Researcher: A site on a rhodanese-like domain-containing protein from Eubacteriales mixes greasy side chains, charged groups and exposed backbone. A binder has to cover the greasy parts while making up for the water it strips from the polar ones.

The target sequence is: MNFDNIKNSIRILPSKQLKEYLGRSDVLIFDLRDKKDYDAEHIPGAVWIDIDLLEKDIRRILSRSYVTNEDREIFNKNGIRLIILYCDKGNQSIVATRDLVKLGYPVVSLNGGFEKYKEIYG

The starting design, a 68-residue minibinder with three helices, is: MTLEELYEKFGGNPDEKKLEEILKIVKKYYEELDKKKPESEEDNIIAAQALLDIRFLKRAIKKIREKQ

Modelled complex:
Amino acid sequence: MNFDNIKNSIRILPSKQLKEYLGRSDVLIFDLRDKKDYDAEHIPGAVWIDIDLLEKDIRRILSRSYVTNEDREIFNKNGIRLIILYCDKGNQSIVATRDLVKLGYPVVSLNGGFEKYKEIYG
Amino acid sequence: MTLEELYEKFGGNPDEKKLEEILKIVKKYYEELDKKKPESEEDNIIAAQALLDIRFLKRAIKKIREKQ
């Protein structure tokens, strides 16, 4: 029985290191929380992404049995070197990170999510 | 508590009804993890593993229903 193991394809960014990436044009920050929470407050520069649409796009790509060069090149051609995903507590963003890392994207999950960000930088 | 251990407790090759019971157990387990403030990276990893187990179980149930 081949069960998925999350540790095989994850990368986590410690929340204390986040400030080194704020304001950089070669870094994207995606907020995966509910839109109302994003609109109320979010990490500076973060772009809101509907996690349901992200997961649908990832599932569509994975069902092809392989990742095309076009999928990987979208981020590279725009000069993006790192994508930081976050949710409320860091649990859901790890799963999204695993899926994107398997496709070759340069993604990390923010440890502790927005709640830990607020604790440290608030 | 691993998904492998749960499968073994339900006979090693659970049918659709047993998979639904396993899914309820893992969902409740995740809900308890998600209520807590994660103290470490390991806390996030444990909760994320439960989310992957839920996704695996839903896929397994869907595949059984599609064969019917």

Modeller: All structures and outcomes here are predictions, with no measured affinities behind them. Each candidate is built on the running best and compared with it.

Researcher: What does Lys37Asp/Ser40Thr/Gln49Asn do to the binder?

Modeller: It gives a large predicted loss, so the starting design stays. Originally, loop residue Lys37 forms a salt bridge with target Glu119, Ser40 grazes target Asn111, and Gln49 in helix 3 hydrogen-bonds to the backbone of target Asp4 and Ile6. The candidate has no reliable placement. Aspartate may repel Glu119, and the shorter asparagine may not reach that backbone.

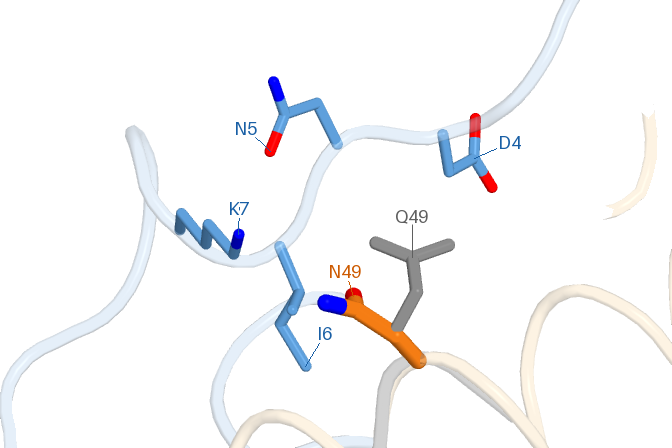
Gln49Asn near target Asp4 and Ile6, with the old side chain gray, the new one orange and target residues blue. Here and below, any dashes link polar atoms that lie close in one sampled model; a bond that most other predictions lack is treated as absent in the text.

Researcher: And Glu4Arg/Lys37Val/Ala60Glu?

Modeller: This is predicted to boost binding and becomes the running best. Val37 trades the salt bridge for packing against target Glu115 and Lys116, whose carbon stems may suit a compact nonpolar group. Position 4 in helix 1 still rests on target Phe3, and position 60 in helix 3 has no stable contact either way. No single replacement can take the credit.

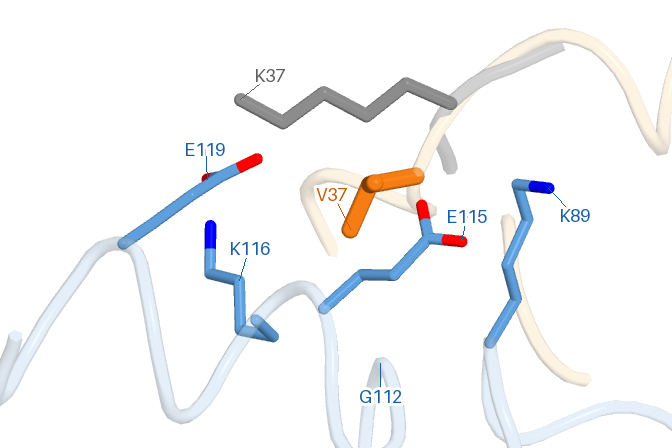
Lys37Val beside target Glu115, Lys116 and Glu119.

Researcher: How does Leu3Met/Val37Leu/Glu41Asp fare?

Modeller: Predicted affinity is lower, and it is dropped. Met3 lies against target Phe3 as leucine does. Leu37 meets target Lys89 and Glu115 in place of Glu115 and Lys116, while Asp41, at the start of helix 3, keeps target Ile12 but loses Asn111. Binder Asn44 also loses a hydrogen bond, though other contacts appear, so the cause is unclear.

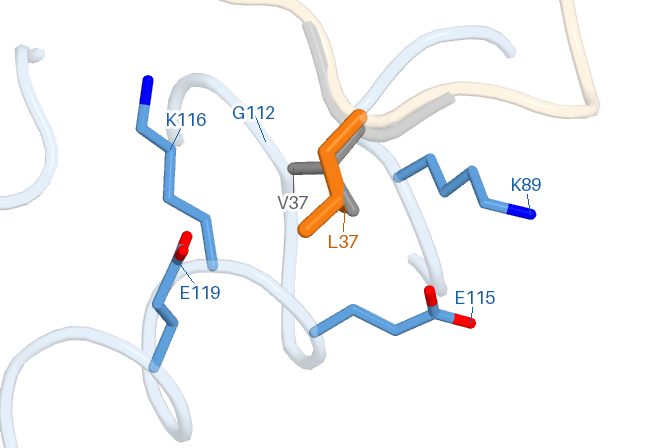
Val37Leu beside target Lys89, Glu115 and Lys116.

Researcher: What about Lys36Gly/Asn44Leu/Arg55Val?

Modeller: A large predicted loss, with no dependable bound structure. In the running best, Lys36 in the loop and Arg55 in helix 3 only brush the target. Asn44, however, hydrogen-bonds to the backbone of target Lys89, Gly90 and Gly112, and to Asn91 and Asn111. Leucine is similar in size but its side chain cannot make those bonds, so it is the likeliest cause.

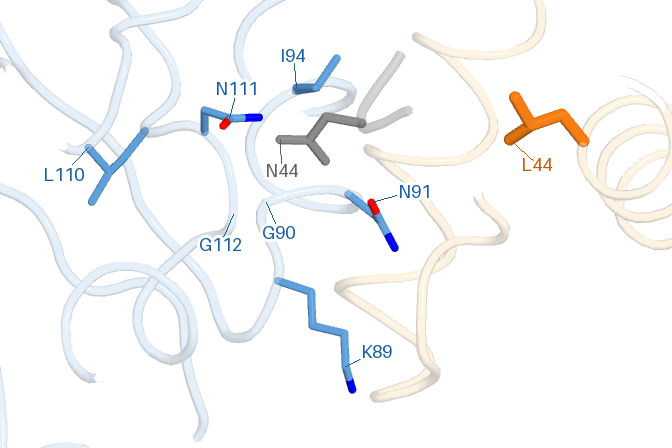
Asn44Leu overlaid on the earlier pose, among target Lys89, Gly90, Asn91 and Gly112.

Researcher: What comes of Tyr7Phe/Ala47Ser?

Modeller: A predicted gain, and both are carried forward. Phe7 in helix 1 keeps tyrosine's packing against target Met1 and Phe3, suggesting that the ring is what counts. In helix 3, Ala47 hardly reaches target Asn91, whereas serine's hydroxyl hydrogen-bonds to it. That bond plausibly helps, although the two effects cannot be separated.

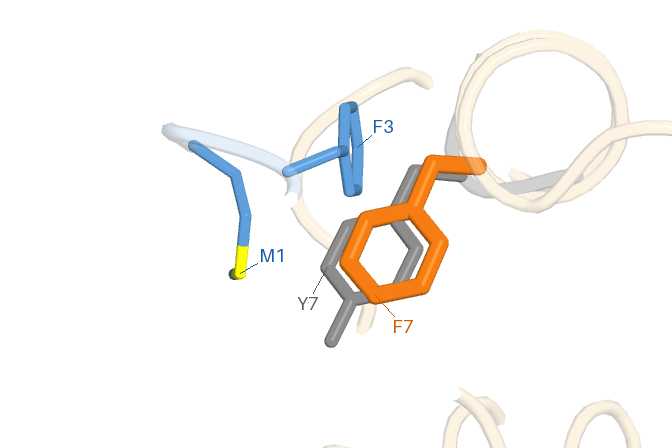
Tyr7Phe next to target Met1 and Phe3.

Researcher: And Tyr30Leu alone, in helix 2?

Modeller: It is predicted to diminish binding, so tyrosine stays. Tyr30 both packs against target Asn91 and hydrogen-bonds to it, while leucine only grazes it. Binder Asn44 loses its own bond to Asn91 too. The ring's reach and its hydroxyl appear to support a polar network around that target residue.

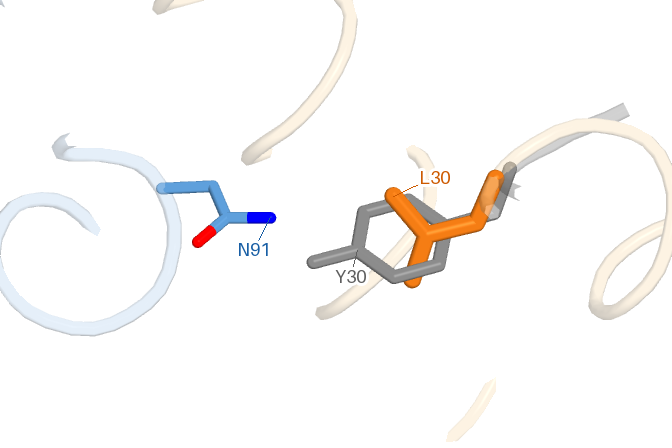
Tyr30Leu next to target Asn91.

Researcher: How about Asp34Thr/Glu41Gly?

Modeller: Predicted affinity is lower, and neither is kept. In helix 2, Thr34 retains the backbone hydrogen bond with target Lys89 but lacks aspartate's bond to target Asn91. Gly41 makes a backbone hydrogen bond with target Asn111, yet gives up glutamate's packing against Ile12, Pro14 and Asn111. Glycine may also loosen the start of the helix.

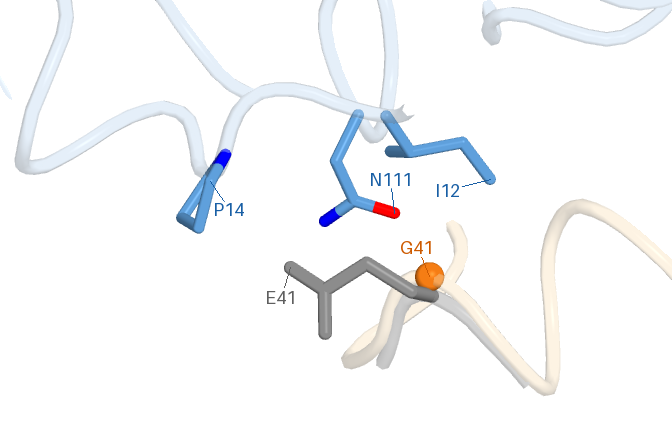
Glu41Gly near target Ile12, Pro14 and Asn111.

Researcher: What happens with Val37Trp/Pro38Trp/Glu60Trp?

Modeller: Predicted affinity is far lower, and the binder cannot be placed with confidence. Beforehand, Val37 nestles against target Lys89, Glu115 and Lys116, Pro38 leans on Lys89, and Glu60 skims target Met1. Two adjacent tryptophans may be too bulky for this loop, and removing proline could alter its shape.

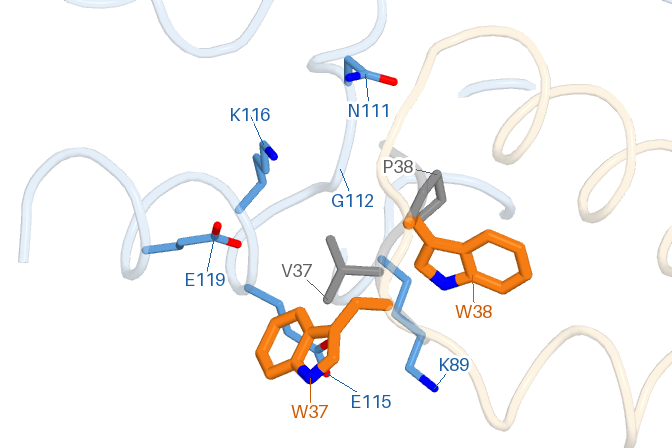
Val37Trp/Pro38Trp near target Lys89, Glu115 and Lys116.

Researcher: And Asp34Glu/Val37Lys/Glu41Arg?

Modeller: That set is predicted to diminish binding sharply, leaving no trustworthy pose. It lengthens three side chains that already reach the target: Asp34 at target Asn91, Val37 by target Lys89 and Lys116, and Glu41 on target Ile12. Lysine could be repelled by the two target lysines, although the starting design accommodates it there.

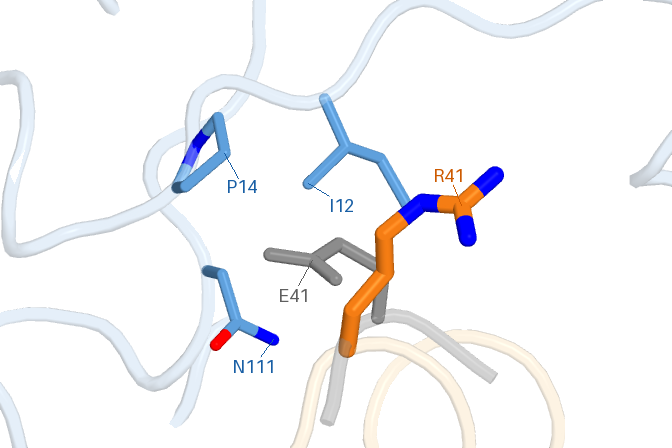
Glu41Arg overlaid on the earlier pose, near target Ile12, Pro14 and Asn111.

Researcher: What does Asp34Trp/Asn44Tyr/Ala48Ile give?

Modeller: A heavy predicted loss, without a credible complex. Asp34 and Asn44 both hydrogen-bond with target Lys89 and Asn91, and Ala48 in helix 3 sits against target Ile94. Larger side chains at all three positions probably break those bonds and hold the helices away from the surface.

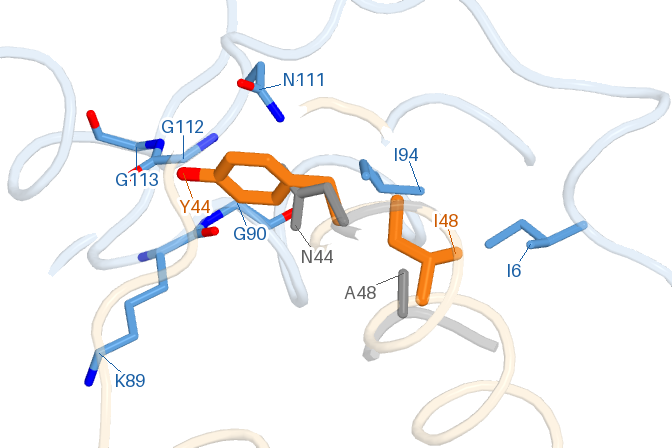
Asn44Tyr/Ala48Ile overlaid on the earlier pose, near target Ile6, Gly90, Ile94 and Gly112.

Researcher: And Lys36Glu/Asn44Tyr/Arg55Tyr?

Modeller: Predicted affinity is much lower, and the new contacts cannot be read reliably. Lys36 and Arg55 make only glancing contact, with target Lys89 and Val95 respectively. Suspicion again falls on position 44, where a tyrosine ring is unlikely to reproduce a small amide's bonds to the target backbone.

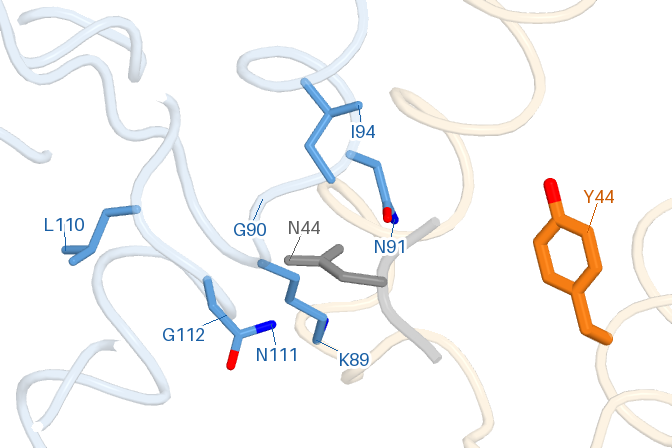
Asn44Tyr overlaid on the earlier pose, among target Lys89, Gly90, Asn91 and Gly112.

Researcher: What about Ala48Asn by itself?

Modeller: This one replacement brings a large predicted loss. Alanine's methyl group rests on target Ile94, and with asparagine no convincing bound arrangement emerges. The space seems too tight and nonpolar for an amide. Tightness would also fit the result for the candidate containing Ile48.

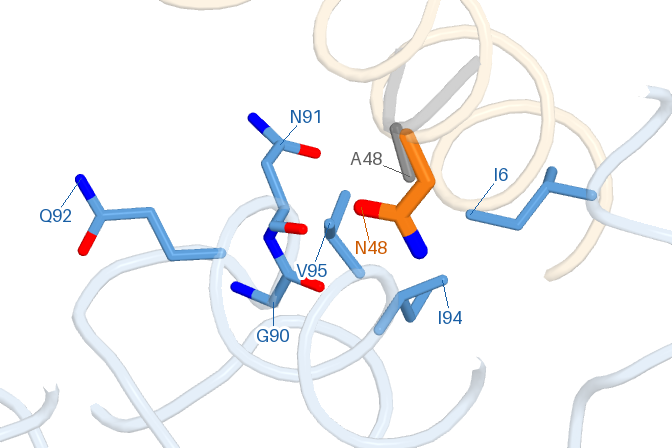
Ala48Asn overlaid on the earlier pose, near target Asn91, Ile94 and Val95.

Researcher: How does Asp34Glu/Val37Lys/Phe56Tyr do?

Modeller: It is predicted to diminish binding greatly, and its placement is uncertain. Phe56 in helix 3 lies against target Met1, where tyrosine would add a hydroxyl. Asp34Glu/Val37Lys now appears in two large predicted losses, which suggests that the pair disturbs the contacts around target Lys89 and Asn91, without showing which member matters.

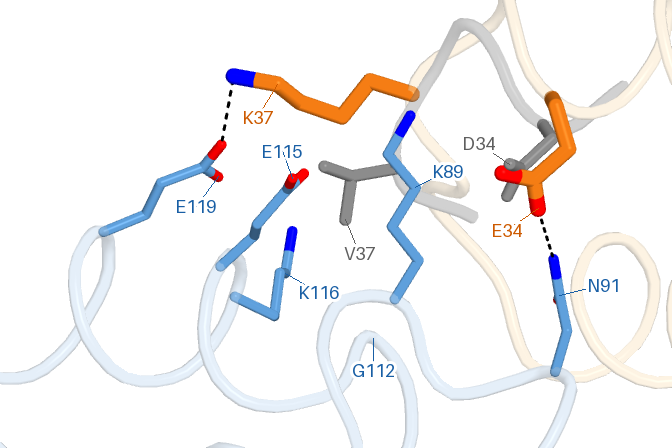
Asp34Glu/Val37Lys near target Lys89, Asn91, Glu115 and Lys116.

Researcher: And Arg4Glu/Lys36Tyr/Glu41Asp?

Modeller: The predicted loss is large, with no secure pose, so the running best stands. There, Arg4 contacts target Phe3, Lys36 brushes target Lys89, and Glu41 covers target Ile12, Pro14 and Asn111. The shorter Asp41 features in an earlier loss too, but the old contacts do not explain a drop this big.

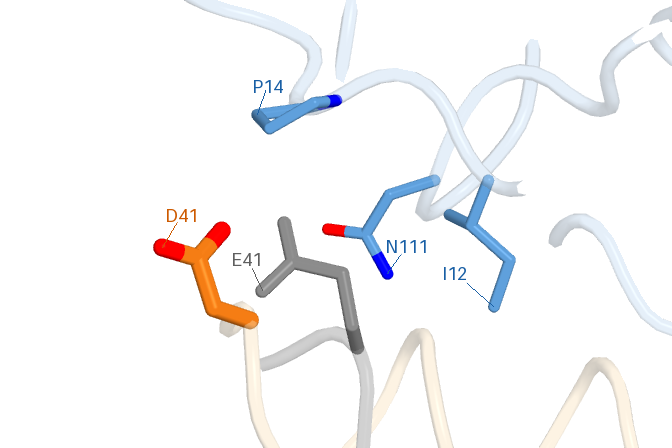
Glu41Asp overlaid on the earlier pose, near target Ile12, Pro14 and Asn111.

Researcher: What does Glu41Pro do on its own?

Modeller: Predicted affinity is higher, making this the running best. Proline keeps the packing against target Ile12 and Asn111 and loses Pro14, so added contacts are not the explanation. Its rigid, nonpolar ring often suits a helix's first turn, and may steady this one against Ile12 in a way that flexible glycine and the charged side chains do not.

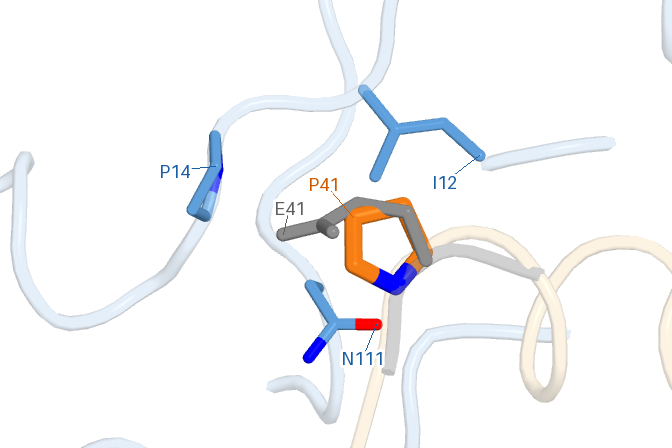
Glu41Pro near target Ile12, Pro14 and Asn111.

Researcher: How about Glu31Lys/Ser40Thr/Arg55Tyr?

Modeller: Together they are predicted to boost binding, and all are kept. Tyr55 packs against target Val95, as arginine does in the preceding design, but gives up a salt bridge to target Asp99. Position 40 still only skims target Asn111, and position 31 in helix 2 has no lasting contact. The contacts leave the gain unexplained. It does suggest that Thr40 and Tyr55 are not the main trouble in the earlier candidates containing them.

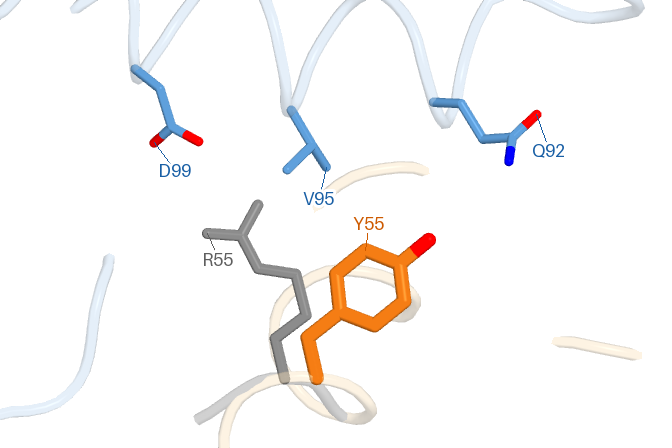
Arg55Tyr beside target Gln92, Val95 and Asp99.

Researcher: And Asp43Glu, in helix 3?

Modeller: Predicted binding is essentially unchanged, so Asp43 stays. Neither side chain engages the target steadily, and the charge is the same. Binder Pro38 loses its contact with target Lys89 at no evident cost.

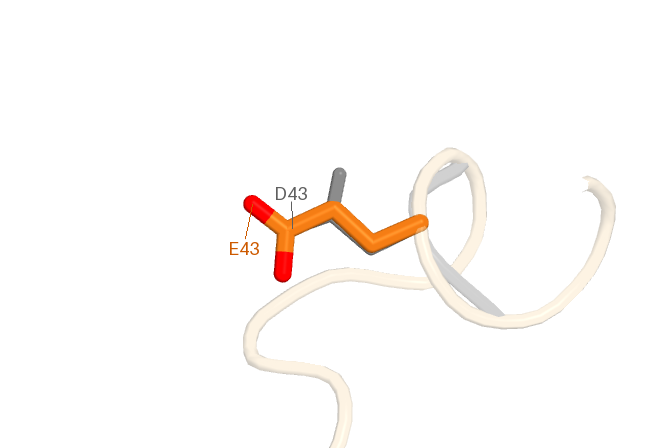
Asp43Glu, with no target residue close enough to be drawn.

Researcher: Which design is best overall, and what does this target want?

Modeller: The best carries Glu4Arg/Tyr7Phe/Glu31Lys/Lys37Val/Ser40Thr/Glu41Pro/Ala47Ser/Arg55Tyr/Ala60Glu. It shows a large predicted gain over the start, with a confidently modelled interface.

Its sequence is: MTLRELFEKFGGNPDEKKLEEILKIVKKYYKELDKKVPETPEDNIISAQALLDIYFLKREIKKIREKQ

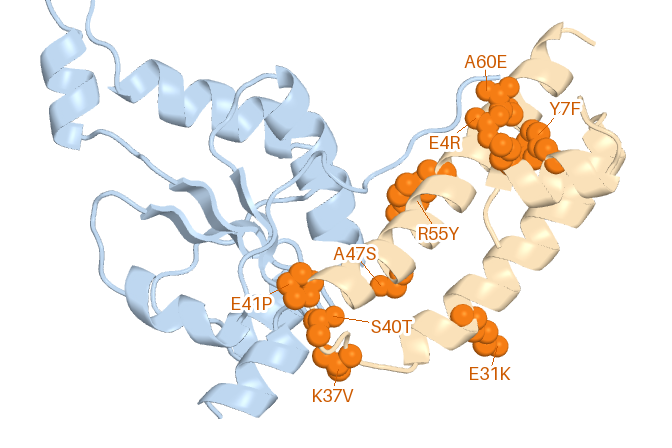
The whole final complex, with the target pale blue, the binder pale orange and side chains that differ from the start as orange spheres.

Modeller: The predictions favor a closely fitted polar center. Binder Asn44 hydrogen-bonds to the backbone of target Lys89 and Gly112, and joins binder Tyr30, Asp34 and Ser47 in bonding to target Asn91. Further along, binder Gln49 reaches the backbone of target Asp4 and Ile6.

Around that center they favor compact nonpolar side chains: Ala48 against target Ile94, Pro41 against target Ile12, and Val37 among target Lys89, Glu115 and Lys116. Larger hydrophobic groups fill out the interface, with binder Leu3, Phe7 and Phe56 over the target's Met1 and Phe3 patch, and binder Leu52 and Tyr55 on target Val95.

Single replacements directly support Tyr30, Pro41 and Ala48, while the other preferences rest on grouped replacements or modelled contacts. The predictions argue against replacing the amide at binder position 44, enlarging 48, removing the tyrosine at 30, crowding the loop with bulky rings, or pairing glutamate at 34 with lysine at 37.